User: I'd like to understand what makes a minibinder better against a plant-specific domain TIGR01615 family protein from Paniceae. Here are the two chains I'm starting from.
Target: MEDDKAIKKAAERIARLLDQGMAGDSFRVRLASDVARAAADMALLRSRSSRSEFQRAVVCRLREQGHDAAVCMTSWRGKQDVSAGRYEYIDVVSMVTGKQATTPGERYIVDLGFTAEFAVARPTAAYASVLEALPGVLVARPKVVQQVVKVAGKAARRSLKGQGLTVPPWRKKRFVAAKWFAPYRRTMGDTAGHHAPVVASGDATMCRTVGFVHACS
Starting binder: MSEEEEEELEIIEDWLDEAAEDNGIDKEKLKEILRKLVDLDDEEFAEDLKNYRPKDPNDKIDYLAYDLYLHLRNSGDGNAVKILKKIVKK

Predicted structure:
């Protein structure tokens, strides 16, 4: 009862956070439309069997439309109370154009399967309302994403605990947050036509640099 | 096996170890359930997940196995499920 009320309130808070994050941000609105179009275009051309392949195709399409888009790969090592993990999402850095622009462009997180990251094996009806409030395709500023992830992740853990289930490592607070907020590498793609340097890779990952937040922290 | 695959294998093994330790359960029983799940296609898994009812409502082993597999299918690329298969079928 108490947990169900709190979980249903989490769904309402997620809706408000997303609405507030869109207020007065015309670039986000245009980006969301471009992302939706790119995802639709690529769904007709590619199998959905590989998340990584689909994301890279969408990035390619966004770059053709002039966006500074990339796949962001997070990786974090295990610590005392957080298991190691890896994740991939897309970001887009807005172009700062106009007179005297010296400020870095705004960063937007794009996740093509955002709701699925919060799906659990045994959802309650109350938790299903949280899943319904989450966007399947997320386009939002990092602070908005951080707030939504915090609210949705806590609702998931509360729902599991209310059912007498344990919270597994991949559902714990710091693990879930790390997907989008751990240090990341940003791929630049060889075919994008960007002036981005490419890591000359001797390893099997073929990782690219430029755009890494902490290439030399 | 590539360096990236070795890293992913270690990550998933650590998840299994931690889940088993935290819950006082037998890691091999967890792997036994996962062995059955990794052979299901998407429709079979969705149906199995929807209809699965543990004999004991407090049985955590089934939930952990199902939730791990769901997590890997939703969050991972194709490599994660492939690596899970290697872990559980040894």
How does this design sit on the target?

Expert: Mostly through two of its helices. In helix 1, the binder's Glu4, Glu7 and Glu8 engage the target's Arg86, Ile11 packs on Ala84 and Gly85, and Trp15 packs on Trp170 and Phe175. Further along, Glu18 and Asp22 form salt bridges with the target's Lys172, and Asn23 hydrogen-bonds to Thr166. In helix 4, Tyr63 packs on Ala121, Arg122, Leu160 and Leu165, Asp67 contacts Ala121, Trp170 and Arg171, and Leu68 and His71 pack on Trp170. Both the structures and the binding outcomes we'll discuss are calculated, not measured in a lab.

User: Let's take that design as the baseline. The first trial is Ile11 to Ser, in helix 1. How is the predicted favourability of binding affected?

Expert: Ile11 packs on the target's Ala84 and Gly85. The prediction is that binding is unaffected, so the baseline stays as it is. Ser11 only grazes Ala84, and the bond from Glu4's backbone to the target's Arg86 disappears too. Serine is smaller and more polar than isoleucine, so packing is lost, but that packing probably contributes little here.

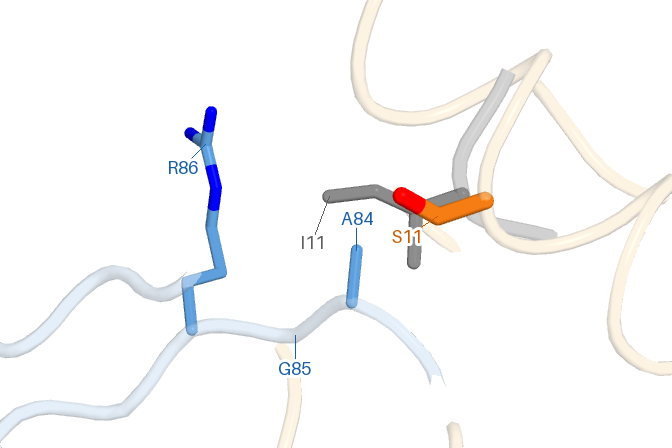
Close-up of Ile11 to Ser near the target's Ala84, Gly85 and Arg86, with the old side chain gray, the new one orange and the target's residues blue. The close-ups each come from a single predicted structure, whose polar contacts are dashed; the text counts only contacts that most of the models share.

User: Next is Ser75 to Asp, in helix 4. How does that variant fare against the baseline?

Expert: Ser75 packs on the target's Tyr87 and hydrogen-bonds to its Glu117. The variant is predicted to fare worse, so it is not kept. Asp75 brings a negative charge close to Glu117, which is also negative, and repulsion between the two is the likely reason.

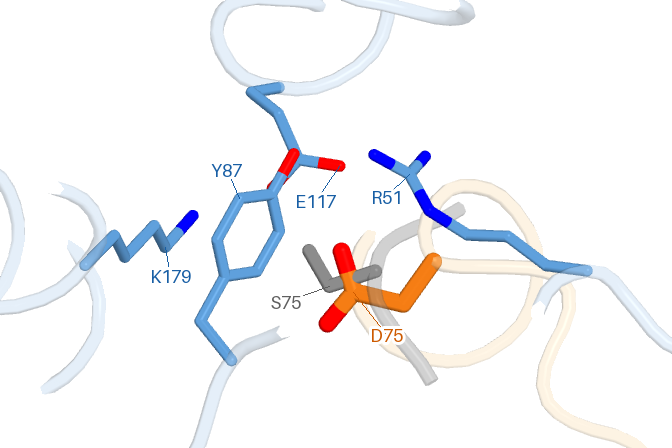
Close-up of Ser75 to Asp, with the target's Arg51, Tyr87, Glu117 and Lys179.

User: Now His71 to Tyr, also in helix 4. Would this variant outcompete the baseline for the target?

Expert: His71 packs on the target's Trp170. Yes, plausibly it would: the predictions rank it better, and it becomes the new baseline. Tyr71 keeps the packing on Trp170 and adds both packing and a hydrogen bond to the target's Lys179. Elsewhere, the binder's Leu70 now packs on Ala121, and the backbones of the binder's Gly76 and the target's Arg51 hydrogen-bond. A likely reason is that tyrosine offers a larger aromatic surface plus a hydroxyl group.

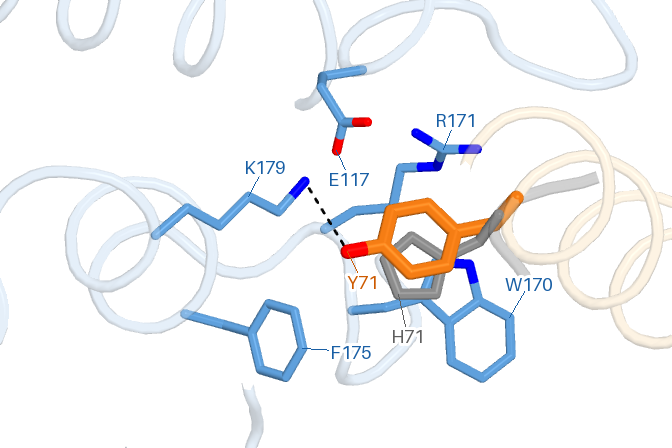
Close-up of His71 to Tyr, with the target's Glu117, Trp170, Arg171, Phe175 and Lys179.

User: With Tyr71 in place, consider Lys60 to Pro, in helix 4. Does the predicted favourability go up or down?

Expert: Lys60 packs on the target's Thr166. The answer is neither; binding is predicted to be about as favourable as before, and the baseline is unchanged. Pro60 makes only slight contact with Leu165, while Leu70 loses its packing on Ala121 and Tyr71 its packing on Lys179. Proline usually suits a helix poorly, so the absence of a predicted penalty is something the contacts don't explain.

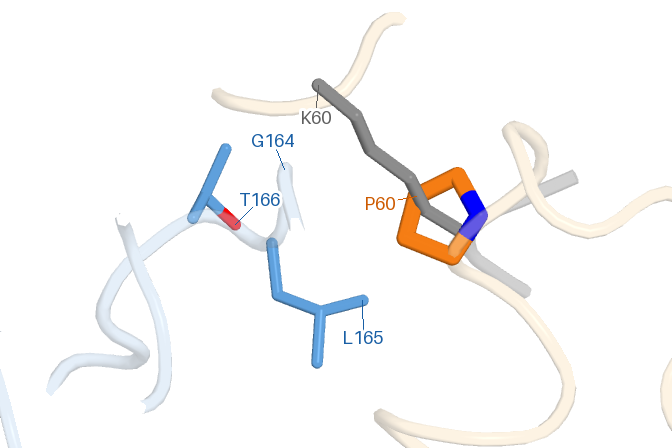
Close-up of Lys60 to Pro, with the target's Gly164, Leu165 and Thr166.

User: What about Tyr66 to Leu, in the same helix? How does it fare against the baseline?

Expert: Tyr66 sits at the edge of things, with only light contact to the target's Ala121. Even so, the leucine variant is predicted to fare worse, and the change is dropped. Leu66 touches Ala121 just as lightly, and the other difference is that Lys60 no longer packs on Thr166. That same loss came without a penalty in the Lys60 trial, so the contacts don't account for this result.

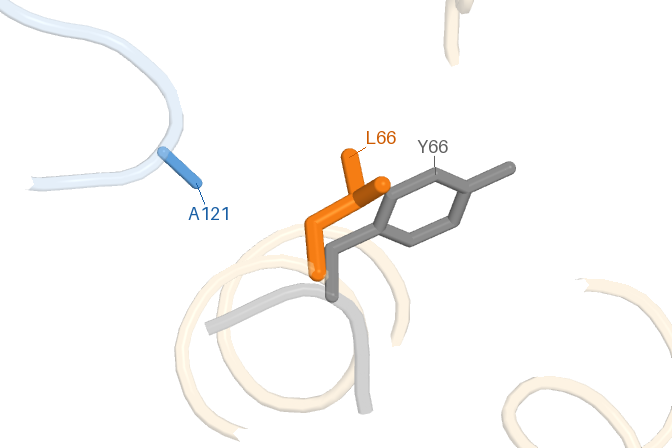
Close-up of Tyr66 to Leu, with the target's Ala121.

User: Back in helix 1, the next trial is Ala19 to Ile. Would it outcompete the baseline?

Expert: Ala19 packs on the target's Pro169. Plausibly not; the two look evenly matched in the predictions, so the baseline stands. The larger Ile19 packs on Pro168 and Trp170 instead. Around it, Trp15 trades its hydrogen bond to the backbone of Ala84 for one to Ser83 and also packs on Ser83 and Pro169, while Glu18 loses its hydrogen bond to Ser83 and Asp22 its salt bridge with Lys172. These gains and losses may simply offset each other.

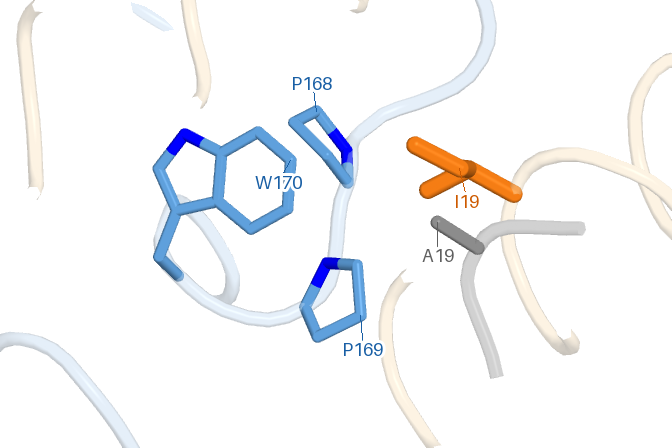
Close-up of Ala19 to Ile, with the target's Pro168, Pro169 and Trp170.

User: Then Leu64 to Thr, in helix 4. How does this affect the predicted favourability of binding?

Expert: Leu64 packs on the target's Pro168. Binding is predicted to be unaffected, and the change is not carried forward. Thr64 has only a faint contact with Trp170, and Lys60 again loses its packing on Thr166. Threonine is smaller and less greasy than leucine, yet the packing it gives up seems to matter little.

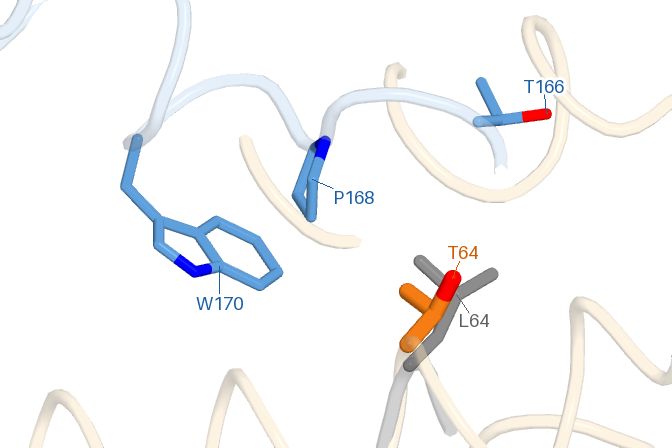
Close-up of Leu64 to Thr, with the target's Thr166, Pro168 and Trp170.

User: Asp67 to Ser is next, in helix 4. How does it compare?

Expert: Asp67 does several jobs: it hydrogen-bonds to the backbone of the target's Ala121 and packs on that residue, hydrogen-bonds to Trp170, and forms a salt bridge with Arg171. The serine variant is predicted to fare much worse, so Asp67 stays. Ser67 keeps only the bond to the backbone of Ala121, and Lys60's packing on Thr166 goes as well. Serine carries no charge, so it cannot replace the salt bridge, which probably accounts for much of the drop.

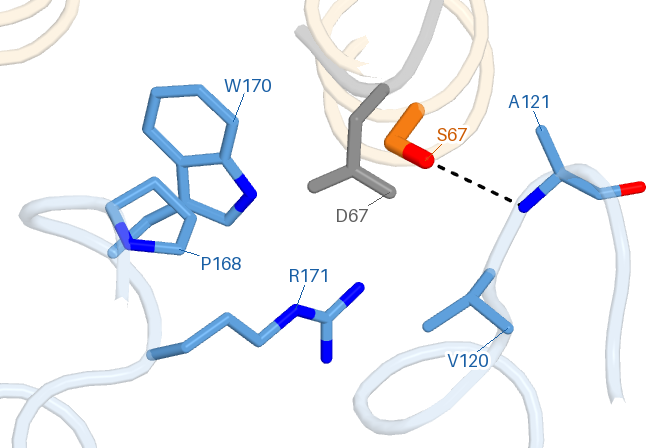
Close-up of Asp67 to Ser, with the target's Val120, Ala121, Pro168, Trp170 and Arg171.

User: Let's return to position 71 and try Tyr71 to Gln. Would that variant beat the baseline to the target?

Expert: Tyr71 packs on the target's Trp170 and Lys179 and hydrogen-bonds to Lys179. No, plausibly it would lose; the predictions rank it worse, and Tyr71 is retained. Gln71 still packs on Trp170 but has no contact with Lys179. Glu18's salt bridge with Lys172, Leu70's packing on Ala121 and Gly76's backbone bond with Arg51 also go, despite a few small gains elsewhere. Glutamine is polar but lacks an aromatic ring, which is probably part of the cost.

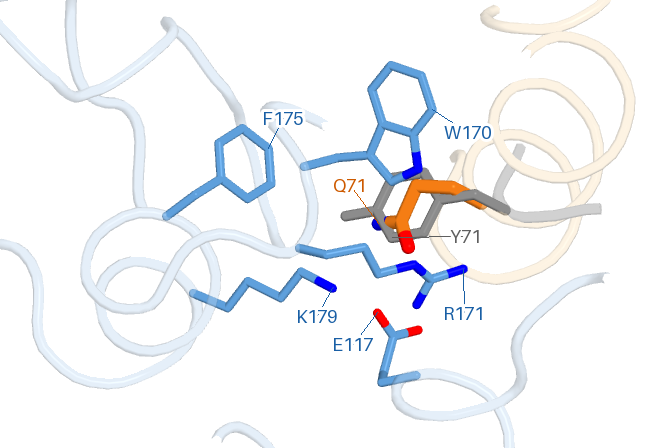
Close-up of Tyr71 to Gln, with the target's Glu117, Trp170, Arg171, Phe175 and Lys179.

User: And a second option at position 66, Tyr66 to Lys. Does the predicted favourability change?

Expert: Tyr66 has only its light contact with the target's Ala121. Favourability is predicted to hold steady, and the baseline remains. Lys66 touches Ala121 just as lightly, while Glu8 loses its salt bridge with Arg86 and Lys60 its packing on Thr166. The contacts don't show why lysine is tolerated here when leucine is not.

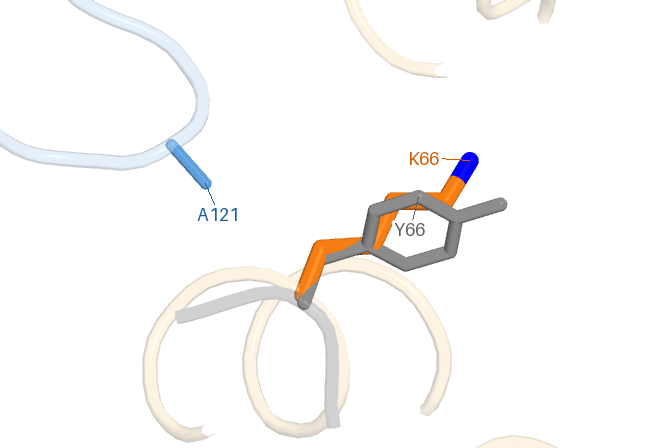
Close-up of Tyr66 to Lys, with the target's Ala121.

User: In helix 1 again, how does Glu18 to Ser fare against the baseline?

Expert: Glu18 hydrogen-bonds to the target's Ser83, packs on Pro169 and forms a salt bridge with Lys172. The serine variant is predicted to fare about equally, so nothing is carried forward. Ser18 keeps only the packing on Pro169. Being uncharged, it cannot form the salt bridge, but that bridge is apparently worth little at this spot, perhaps because Asp22 still pairs with Lys172.

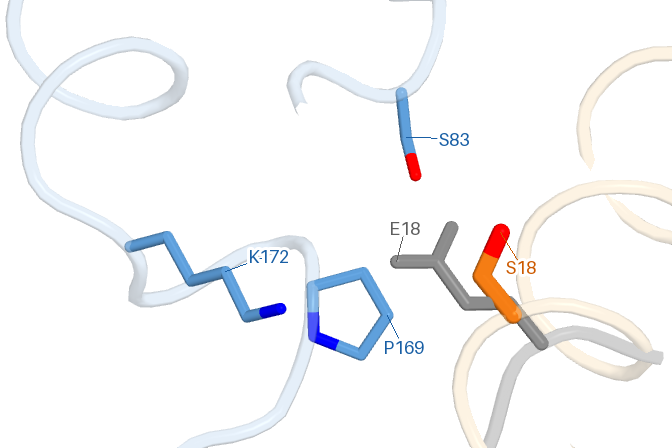
Close-up of Glu18 to Ser, with the target's Ser83, Pro169 and Lys172.

User: Position 67 comes up once more, this time as Asp67 to Phe. Would it outcompete the baseline?

Expert: Asp67 still has the full set of contacts with the target's Ala121, Trp170 and Arg171. No, plausibly it would lose, and by a wide margin in the predictions, so the aspartate stays. The model finds no reliable placement for this variant, so its new contacts can't be read. Phenylalanine is bulky and uncharged and cannot replace aspartate's salt bridge, which is a likely part of the problem.

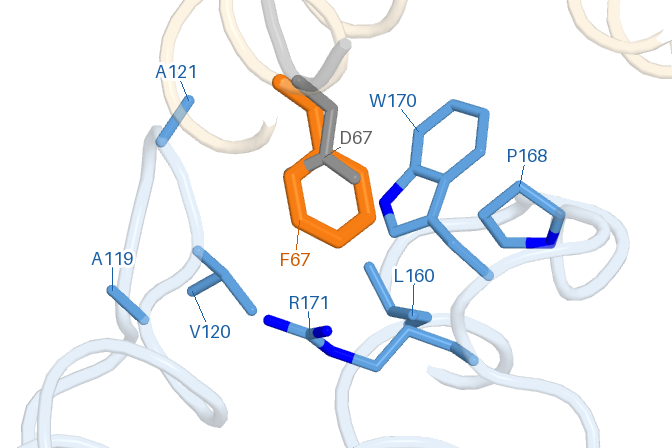
Close-up of Asp67 to Phe, with the target's Ala119, Val120, Ala121, Leu160, Pro168, Trp170 and Arg171.

User: Moving to helix 3, how does Pro54 to Asp affect the predicted favourability?

Expert: Pro54 makes only marginal contact with the target's Arg122. Favourability is predicted to go up, and the variant becomes the new baseline. Asp54 itself has no lasting contact with the target. The gains are next door: Arg53's side chain hydrogen-bonds to the backbone of Val120 and Ala121, and its own backbone bonds to Arg122, while Leu49 loses its packing on Ala121. The benefit is probably indirect, though the contacts don't settle how it arises.

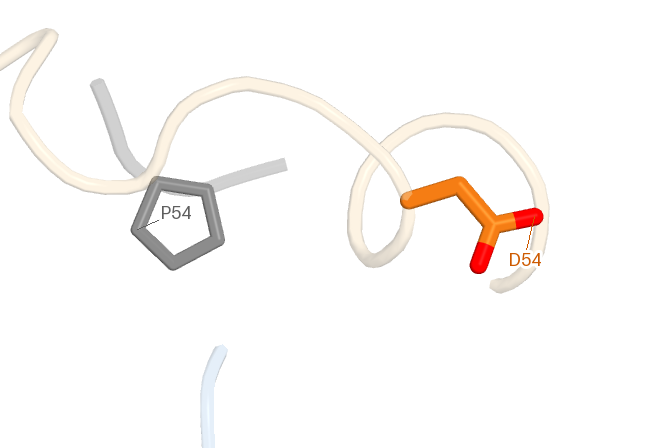
Close-up of Pro54 to Asp, with the old binder laid onto the new pose and no target residue close enough to be drawn.

User: So the baseline now has Tyr71 and Asp54. How does Gly78 to Pro, in helix 5, compare with it?

Expert: Gly78 has no steady contact with the target. The proline variant is predicted to fare about equally, and the baseline doesn't move. Pro78 does pack on the target's Ser50, but this extra contact at the margin seems to add little.

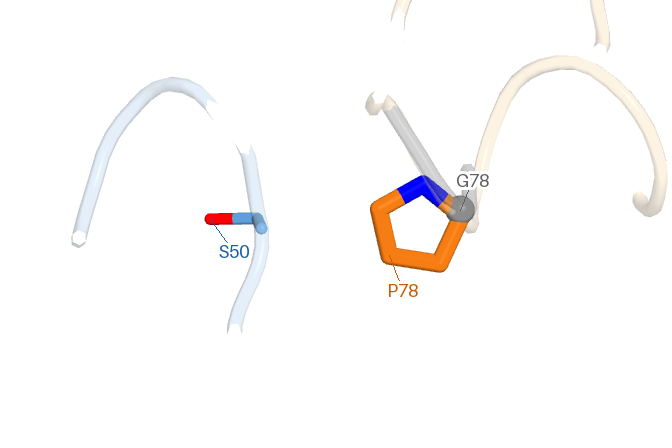
Close-up of Gly78 to Pro, with the target's Ser50.

User: Since Arg53 gained those bonds, what about Arg53 to Gln? Would it outcompete the baseline?

Expert: Arg53's side chain bonds to the backbone of the target's Val120 and Ala121 and packs on Pro123, while its own backbone bonds to Arg122. Plausibly not; the predictions put the two level, and Arg53 stays. Gln53 keeps the bonds to Ala121 and Arg122 but loses those to Val120 and Pro123, while Leu49 packs on Ala121 again. Glutamine is also polar and can still hydrogen-bond, which may be enough here.

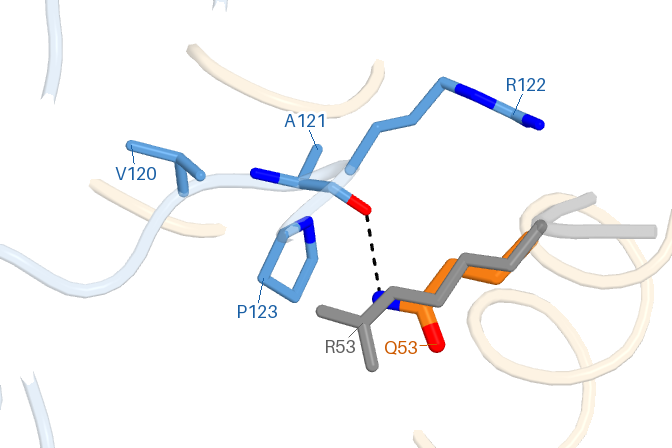
Close-up of Arg53 to Gln, with the target's Val120, Ala121, Arg122 and Pro123.

User: And Asn23 to Thr, towards the end of helix 1? What happens to the predicted favourability?

Expert: Asn23 hydrogen-bonds to the target's Thr166 and packs on it. Favourability is predicted to be unaffected, so the change is not adopted. Thr23 keeps the packing but loses the hydrogen bond, and Leu64 stops packing on Thr166. That hydrogen bond probably contributes little.

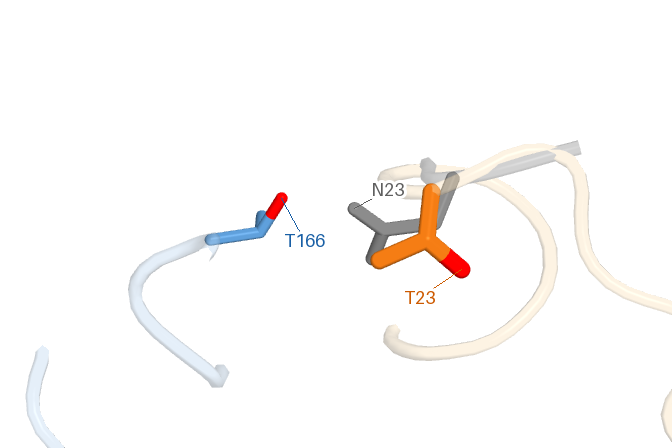
Close-up of Asn23 to Thr, with the target's Thr166.

User: Which design comes out best overall?

Expert: The one carrying both His71 to Tyr and Pro54 to Asp, which is predicted to bind better than the starting design.
Best design: MSEEEEEELEIIEDWLDEAAEDNGIDKEKLKEILRKLVDLDDEEFAEDLKNYRDKDPNDKIDYLAYDLYLYLRNSGDGNAVKILKKIVKK

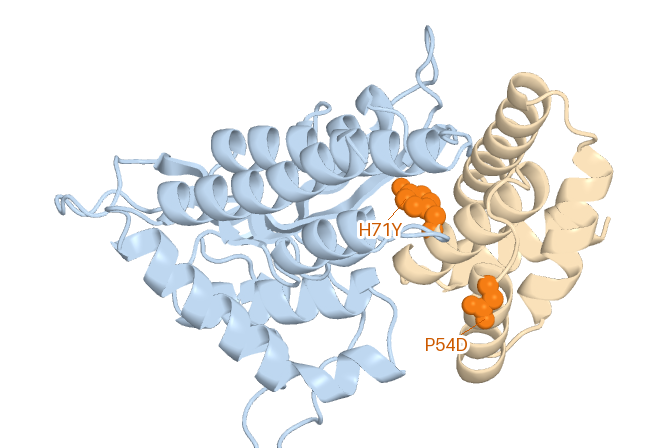
The whole final complex, with the target pale blue, the binder pale orange and the side chains that differ from the start shown as orange spheres.

User: So what does this target want from a binder?

Expert: Above all, the predictions favor an aspartate at position 67, facing the target's Ala121, Trp170 and Arg171; both serine and phenylalanine cost a great deal there. At position 71, beside Trp170 and Lys179, they favor tyrosine over both histidine and glutamine, which suggests a large aromatic side chain that can also hydrogen-bond. Near the target's Glu117, avoid adding negative charge, as Ser75 to Asp shows.

Two preferences are less well understood. Asp54 is favored over proline without touching the target steadily itself, and position 66 accepts tyrosine or lysine but not leucine.

Positions 11, 18, 19, 23, 53, 60, 64 and 78 each tolerate the one replacement tried, so they are places to vary with less predicted risk. Those changes were tried singly, though, and might not be harmless together. Trp15, Tyr63 and Leu68 were never varied; their packing on the target suggests keeping them large and greasy, but that is an inference from contacts alone.